# Editing a nanobody against a STAG domain-containing protein

An aspartate, negatively charged and able to accept hydrogen bonds, sits on a helix of our target, a STAG domain-containing protein. Around it lie other polar side chains, some hydrophobic ones and a loop.

Target sequence: KPAGPNRMNGHHQQNGVENMMLFEVVKMGKSAMQSVVDDWIESYKHDRDIALLDLINFFIQCSGCKGVVTAEMFRHMQNSEIIRKMTEEFDEDSGDYPLTMAGPQWKKFKSSFCEFIGVLVRQCQYSIIYDEYMMDTVISLLTGLSDSQVRAFRHTSTLAGQHFFIYSASI

Starting nanobody: QVQLVESGGGLVQAGGSLRLSCAASGSISNFLFLGWYRQAPGKQRELVAAILRGGTILYADSVKGRFTLSRDNAKNTVYLQMNSLKPEDTAVYYCNVAQTRSYWGQGTQVTVSS

A model of the two together, with the target as the first chain:
């Protein structure tokens, strides 16, 4: 049987959702943000590329994109090509995305998103891992997303970027 | 490439305990996320408890203090100890392991009678 976009093998899991950690934790709310950020920093100390990939996919997922940036894409592609591929994975009918969706859980999500980014930037300022590699990687991606034809990418990256660009200007 | 099998669900009186197990067919040592979700009829699936890659364990507020998440790397198994169960804990519980992609179990039913 061929698998179509609207056909399922009986039930279950959404296909195409790969990295759920940061998205699901932020969706839980603000109560654990300091612990979540500390955990991410420890992950970054252990393997920078894997941690950055988690953060990149968090931004992609927050924009409502169903695509996933793979480790191979991260290592071998320019940001413009990555963004183009993620744009191809965008659902044409997804006018709503987590930052704009209606309902109490999604209003809470925007607040938690901002809290997560704020805590992340603040903790990285006080940590020895806040270096040129992290800043170059994150700022390059956020800048590329802010130029996207997709409003969700522009909105999500602009909101996140406010915290990163303020820090970058103060160096 | 990882298959997950949940067990330990069942029917229990309010105030009782259950221990859920999630056995993985492959190594779970290189995970980004290990956790349990639950879904009650007519409700959205919600995260219950998780072990993050950095070692932090998080719990939903509704289960904090009653549920304990643990794992046994030698057995490739994740556990959820559920104490002081309430009727509102009734749901299908799903194990989730996220690496480069998400792996999900089939789910195990937990029913808490009043």
């Amino acid at each position: 049987k061929p698998a179509g976009p609207n056909r399922m093998n009986g039930h279950h899991q959404q296909n195409g959702v790969e990295n759920m950690m940061l998205f699901e934790v932020v969706k839980m709310g603000k109560s654990a943000m300091q612990s979540v950020v500390d955990d991410w920093i420890e992950s970054y100390k252990h393997d920078r590329d894997i941690a950055l990939l988690d953060l990149i996919n968090f931004f992609i997922q927050c924009s409502g994109c169903k695509g996933v940036v793979t480790a191979e894409m991260f290592r071998h592609m320019q940001n413009s090509e990555i963004i183009r591929k993620m744009t191809e994975e965008f659902d044409e009918d997804s006018g709503d995305y987590p930052l704009t969706m209606a309902g109490p859980q999604w209003k809470k999500f925007k607040s938690s998103f901002c809290e997560f980014i704020g805590v992340l930037v603040r903790q990285c300022q006080y940590s020895i891992i806040y270096d040129e590699y992290m800043m170059d990687t994150v700022i390059s991606l956020l800048t590329g997303l802010s130029d996207s034809q997709v409003r969700a990418f522009r909105h999500t990256s602009t909101l996140a970027g406010q915290h990163f660009f303020i820090y970058s200007a103060s160096i | 490439q990882v298959q997950l099998v949940e067990s330990g669900g069942g029917l229990v009186q309010a105030g009782g305990s259950l221990r859920l197990s999630c056995a993985a067919s492959g190594s779970i040592s290189n995970f980004l996320f290990l956790g349990w979700y639950r879904q009650a009829p007519g409700k959205q699936r919600e995260l219950v408890a998780a072990i993050l890659r950095g070692g932090t364990i998080l719990y939903a507020d509704s289960v904090k203090g009653r549920f304990t998440l643990s794992r046994d790397n030698a057995k490739n198994t994740v556990y959820l100890q559920m104490n002081s169960l309430k009727p509102e804990d009734t749901a299908v519980y799903y194990c989730n392991v996220a690496q480069t992609r998400s792996y999900w179990g089939q789910g195990t039913q937990v029913t808490v009678s009043s």

Every structure and binding verdict here comes from computation rather than experiment. Each round edits the incumbent, the best design so far. Edits always name binder residues, numbered sequentially along the chain rather than by an antibody scheme. CDR1, CDR2 and CDR3 are the nanobody's variable loops.

## Round 1: L52F+S102E

The starting design has no reliable pose, so neither L52 in CDR2 nor S102 in CDR3 has known partners. Choose one label for this pair: beneficial, detrimental or neutral?

Result: Detrimental, by prediction. The pose remains uncertain, so contacts cannot explain the loss.

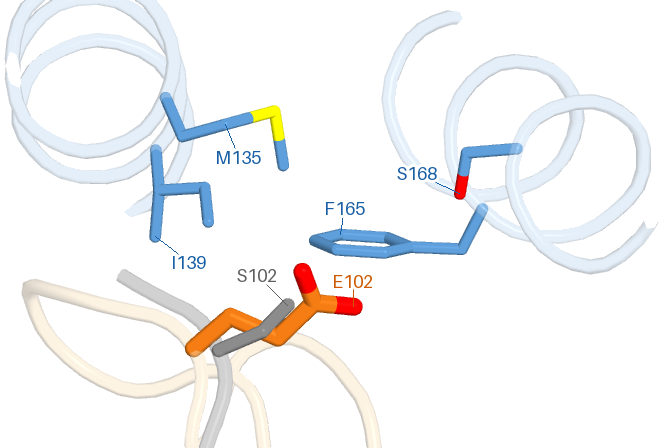
S102E is overlaid near target M135, I139, F165 and S168, with the old side chain gray, the new one orange and target residues blue. Here and below, any dashes link polar atoms that lie close in one sampled model; the text goes by what most predictions agree on, which may be fewer bonds.

## Round 2: L52N+S102M

The same leucine and serine now become a polar amide and a flexible hydrophobic residue. Briefly: what happens to binding?

Result: The pair is predicted to impair it, and no clear pose emerges. The starting design stays.

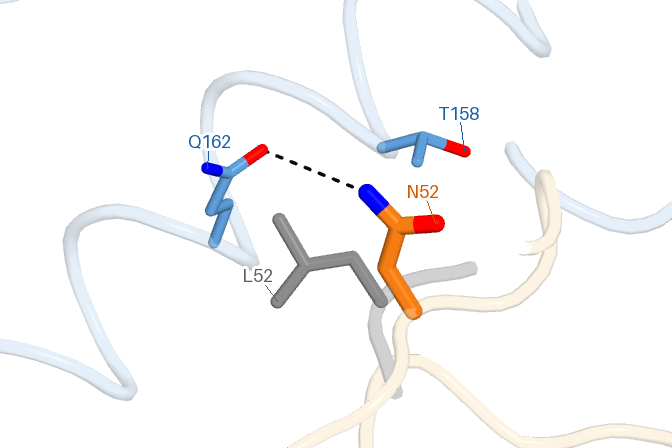
L52N is overlaid near target T158 and Q162.

## Round 3: T100G+S102E

CDR3 trades two hydroxyl side chains, with no assigned contacts, for glycine and an acid. Might this make a weaker binder?

Result: Yes, a weaker predicted binder, still without a dependable pose. S102E has now lost twice, but is never tested alone.

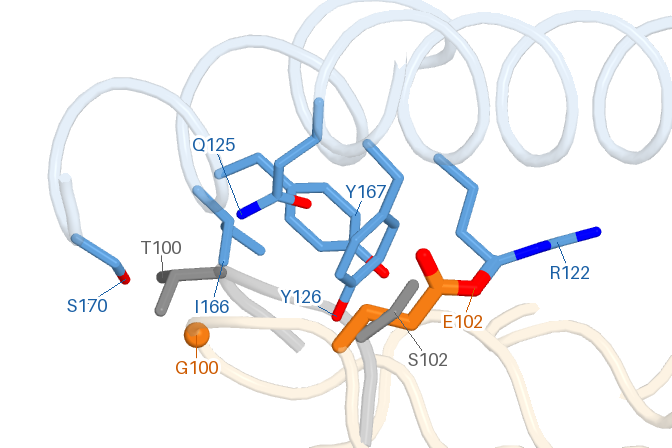
T100G+S102E is overlaid near target R122, Q125, Y126, I166, Y167 and S170.

## Round 4: T56I+Y103T

T56 in CDR2 loses its hydroxyl and Y103 in CDR3 its ring; neither has established partners. Is this beneficial, detrimental or neutral?

Result: Detrimental to modelled binding, with no trustworthy structure to say why.

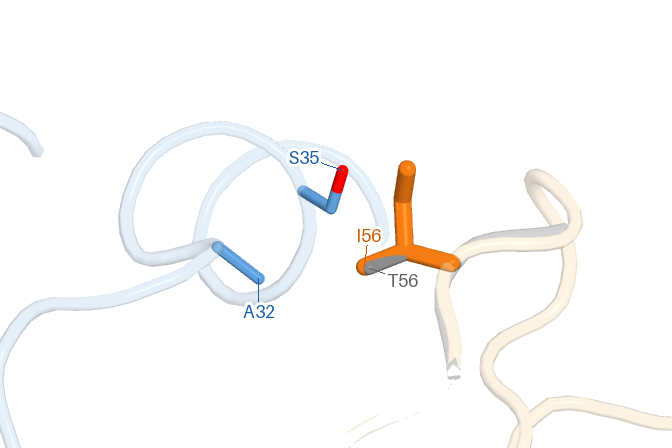
T56I is overlaid near target A32 and S35.

## Round 5: L58F+Y59K

Two CDR2 neighbours with unknown contacts change, one gaining a ring and the other swapping its ring for a positive charge. In brief, the effect on binding?

Result: Computed binding suffers. The nanobody's placement is still unresolved.

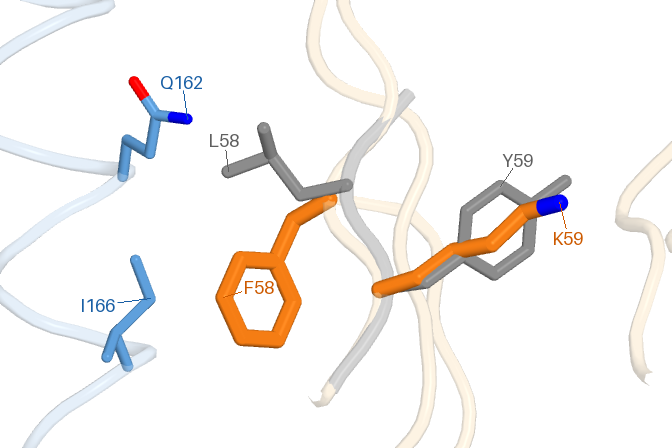
L58F+Y59K is overlaid near target Q162 and I166.

## Round 6: F33A+R101F

F33 in CDR1 shrinks to alanine, and R101 in CDR3 turns aromatic. Neither has defined partners. Would you expect a weaker binder?

Result: Yes, weaker in the prediction. Either edit could be responsible, and the pose is too uncertain to help.

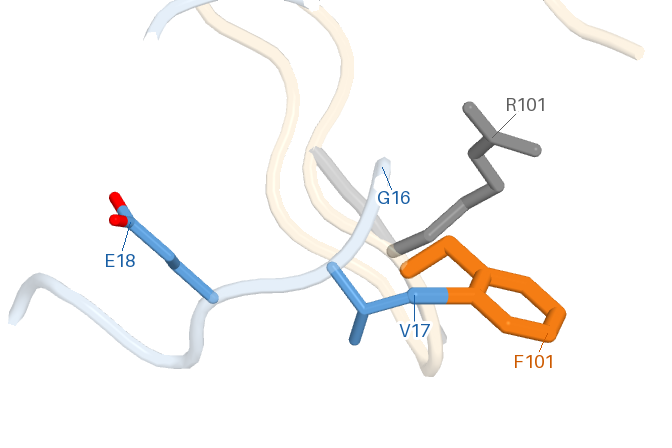
R101F is shown with target G16, V17 and E18.

## Round 7: F33I+Q99R

F33 becomes a branched aliphatic residue, while Q99 in CDR3, likewise unplaced, gains a positive charge. Which label fits: beneficial, detrimental or neutral?

Result: Neutral, as computed. No convincing pose appears, and the starting design remains the incumbent.

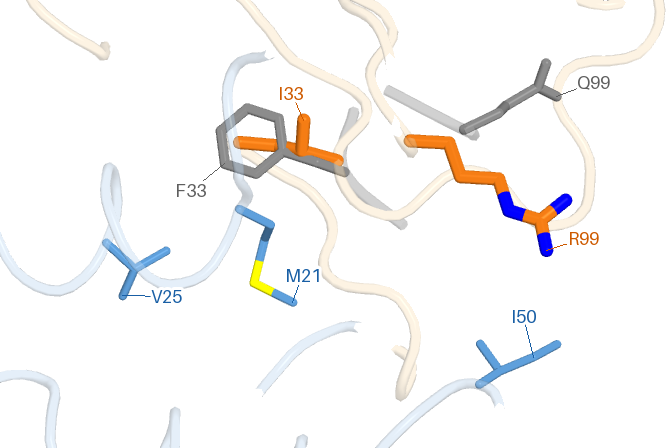
F33I+Q99R is shown with target M21, V25 and I50.

## Round 8: F33M+G54A

F33 becomes methionine, and G54 in CDR2 gains a methyl group, again with no earlier contacts to consult. Briefly: what does this do to binding?

Result: It greatly improves predicted binding, and F33M+G54A enters the incumbent.

The nanobody now has a credible pose. Binder M33 rests against target M21, while binder A54 touches target D39 and hydrogen-bonds to it through the backbone. Flexible methionine may fit against M21 better than a rigid ring, and alanine may steady CDR2. Their contributions cannot be separated.

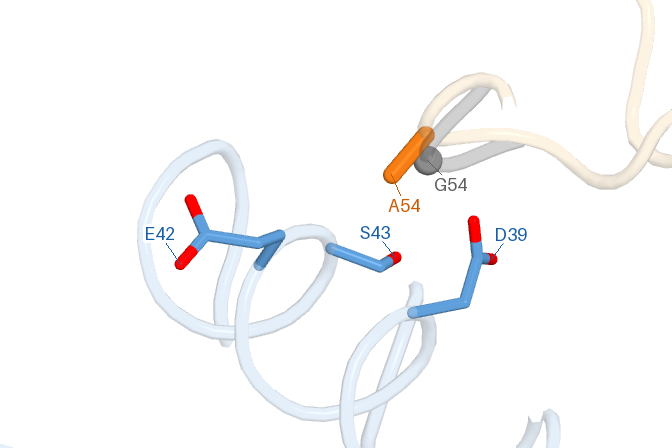
G54A is shown with target D39, E42 and S43.

## Round 9: R53S+A54S

In CDR2, R53 touches and hydrogen-bonds to target S43, and A54 engages target D39. Might two serines here make a weaker binder?

Result: Yes, far weaker by prediction, so the incumbent stays. The pose becomes unreliable. Serine may be too short to replace arginine's reach, though the change at 54 could also matter.

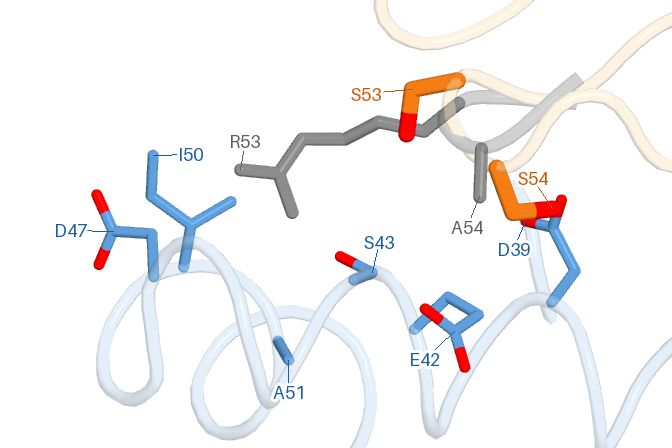
R53S+A54S is overlaid near target D39, E42, S43, D47 and I50.

## Round 10: L52W+N96K

Binder L52 lies against target M21 and D39, whereas N96 in CDR3 makes no lasting target contact. Pick a label: beneficial, detrimental or neutral?

Result: Strongly detrimental in the model, with no dependable pose. Tryptophan may crowd the leucine's space, or lysine may disturb the base of CDR3.

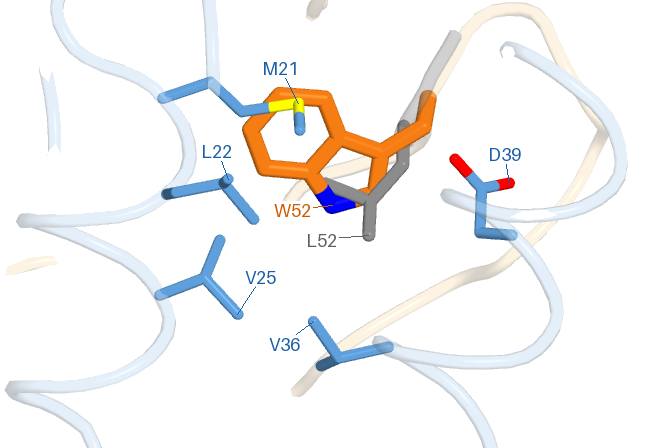
L52W is overlaid near target M21, L22, V25, V36 and D39.

## Round 11: L58N+A98D

Binder L58 contacts target V25 and V36; A98 in CDR3 has no consistent partner. In short, how does binding respond to two polar replacements?

Result: Predicted binding falls sharply, and the placement turns uncertain. Asparagine probably suits the two valines poorly, and the new aspartate may be unwelcome near an acidic target surface.

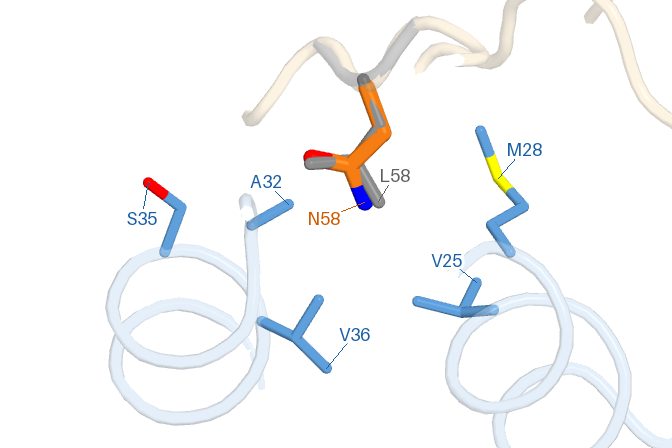
L58N is overlaid near target V25, M28, A32, S35 and V36.

## Round 12: L32S+Y59I

L32 in CDR1 leans on target I50, while binder Y59 only grazes target M28. Does shrinking both make a weaker binder?

Result: Not weaker; predicted to be much stronger, in fact. Both edits join the incumbent.

Binder S32 hydrogen-bonds to target N19 and touches M21, while binder I59 still just brushes target M28. Elsewhere, binder L52 gains contact with target V36, and binder R53 forms a salt bridge with target D54. The small serine may let the loops settle more closely, although Y59I could contribute.

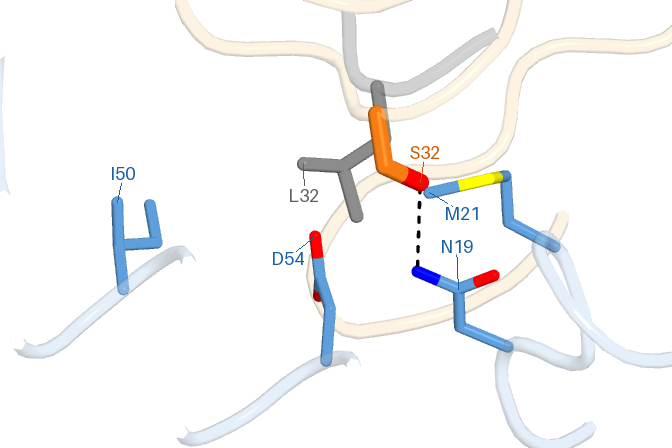
L32S is shown with target N19, M21, I50 and D54.

## Round 13: M33E+T56R

Binder M33 sits against target M21. Binder T56 touches target S35 and D39, hydrogen-bonding to D39 through both backbone and side chain. Are charges here beneficial, detrimental or neutral?

Result: Severely detrimental to computed binding, and the incumbent stands. No reliable pose survives. Placing glutamate against the hydrophobic M21 is a plausible cost, but this round cannot clear T56R.

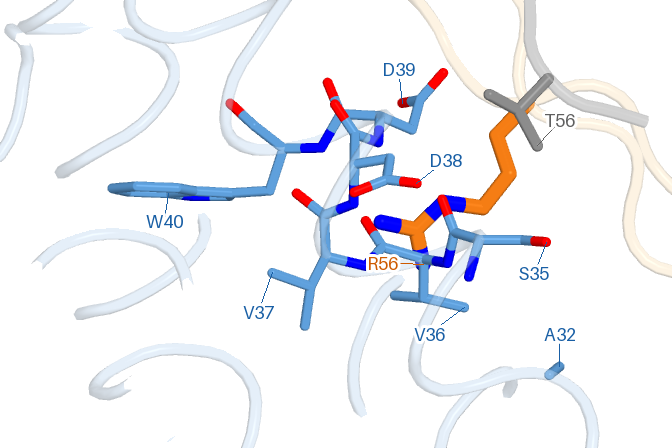
T56R is overlaid near target S35, V36, D38, D39 and W40.

## Round 14: A54R+L58V

Binder A54 touches target D39 and E42, with a backbone hydrogen bond to D39. Binder L58 meets target V25 and V36. Briefly: the effect on binding?

Result: The pair improves modelled binding and is carried forward.

Binder R54 keeps alanine's contacts and extends to target S43 and H46, while binder V58 meets target M28 and A32. The pose shifts: framework L47 gains target E24, and binder R53 loses a backbone hydrogen bond to target D39. A long, positive side chain plausibly suits this acidic helix, though R54 shows no salt bridge and neither edit is isolated.

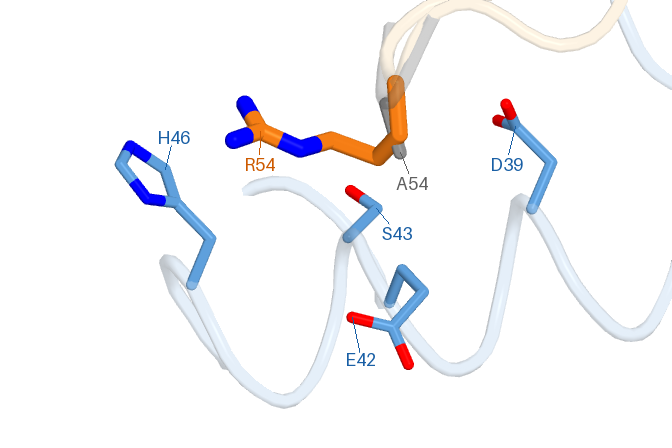
A54R is shown with target D39, E42, S43 and H46.

## Round 15: R54K+T56R

Binder R54 lies along target D39, E42, S43 and H46, and binder T56 touches target S35 and bonds to D39. Might these replacements make a weaker binder?

Result: Not weaker, just about equivalent in the prediction. The incumbent is unchanged.

Binder K54 no longer reaches target H46. Binder R56 keeps the backbone bond to target D39 and forms salt bridges with D38 and E42, but gives up the hydroxyl bond and the S35 contact. Binder R53 regains its bond to D39, and binder V58 picks up target V25. Gains and losses may cancel. Tolerance of R56 here points to M33E as the likelier problem in round 13, although the backgrounds differ.

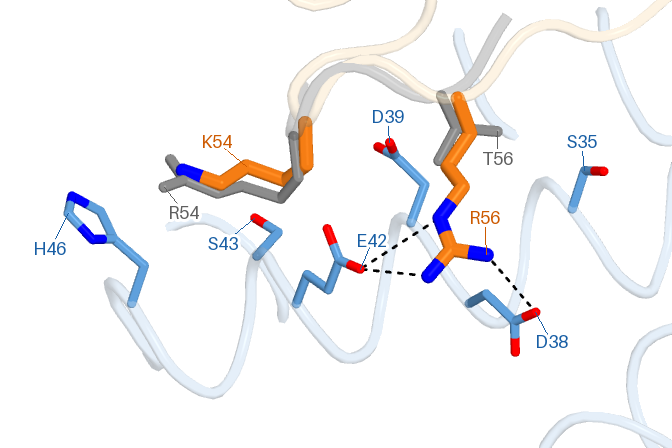
R54K+T56R is shown with target S35, D38, D39, E42, S43 and H46.

## Round 16: M33V+R54K

Binder M33 contacts target M21, and binder R54 stretches from target D39 to H46. Choose one label: beneficial, detrimental or neutral?

Result: Beneficial, by prediction, and both edits are kept.

Binder V33 retains target M21, and binder K54 holds target D39, E42 and S43. As the pose shifts, binder F31 gains target S43, H46 and D47, while binder L52 leaves target M21. Compact valine may permit this reseating, or lysine may free room beside H46 for the ring. Neither can take sole credit.

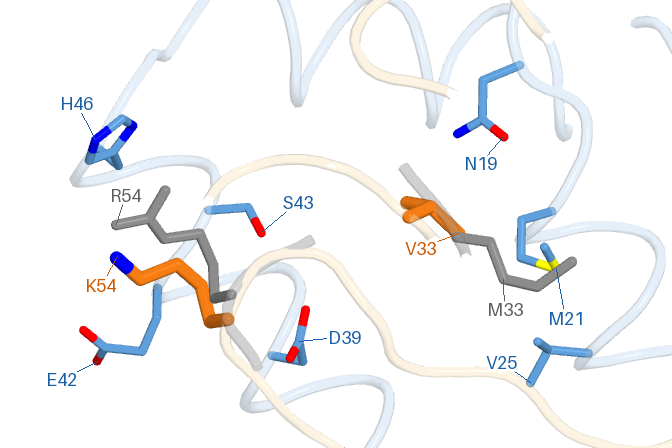
M33V+R54K is shown with target N19, M21, V25, D39, E42, S43 and H46.

## The design with L32S+F33V+G54K+L58V+Y59I

The round 16 design is the best overall, with a confidently modelled interface and far better predicted binding than the start.

Final sequence: QVQLVESGGGLVQAGGSLRLSCAASGSISNFSVLGWYRQAPGKQRELVAAILRKGTIVIADSVKGRFTLSRDNAKNTVYLQMNSLKPEDTAVYYCNVAQTRSYWGQGTQVTVSS

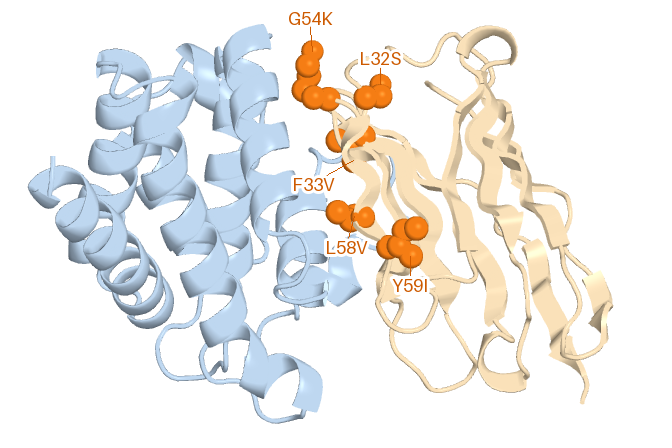
The whole complex shows the target in pale blue and the binder in pale orange, with side chains that differ from the start as orange spheres.

## What this target wants

The predictions favor a CDR2 whose backbone gathers around target D39, with hydrogen bonds from binder positions 53 to 56. They favor arginine at 53, reaching target D54, and a long, positive side chain at binder position 54. Threonine at 56 adds a hydroxyl bond, though arginine is tolerated alongside K54.

Target M21, V25, M28 and V36 call for modest hydrophobic side chains, supplied by binder V33, L52 and V58 and framework L47, A50 and A60. In CDR1, the favored design pairs a small S32 with aromatic F31, which lies against target H46 and I50.

CDR3 follows the target's loop. Binder T100 makes a backbone hydrogen bond with target N19, binder S102 does so with target G16 and V17, and binder R101 forms a salt bridge with target E18.

The predictions discourage an acid at binder position 33, bulky rings at 52, a short side chain at 53 and a polar residue at 58. Each warning is an inference, because every edit is tested with a partner.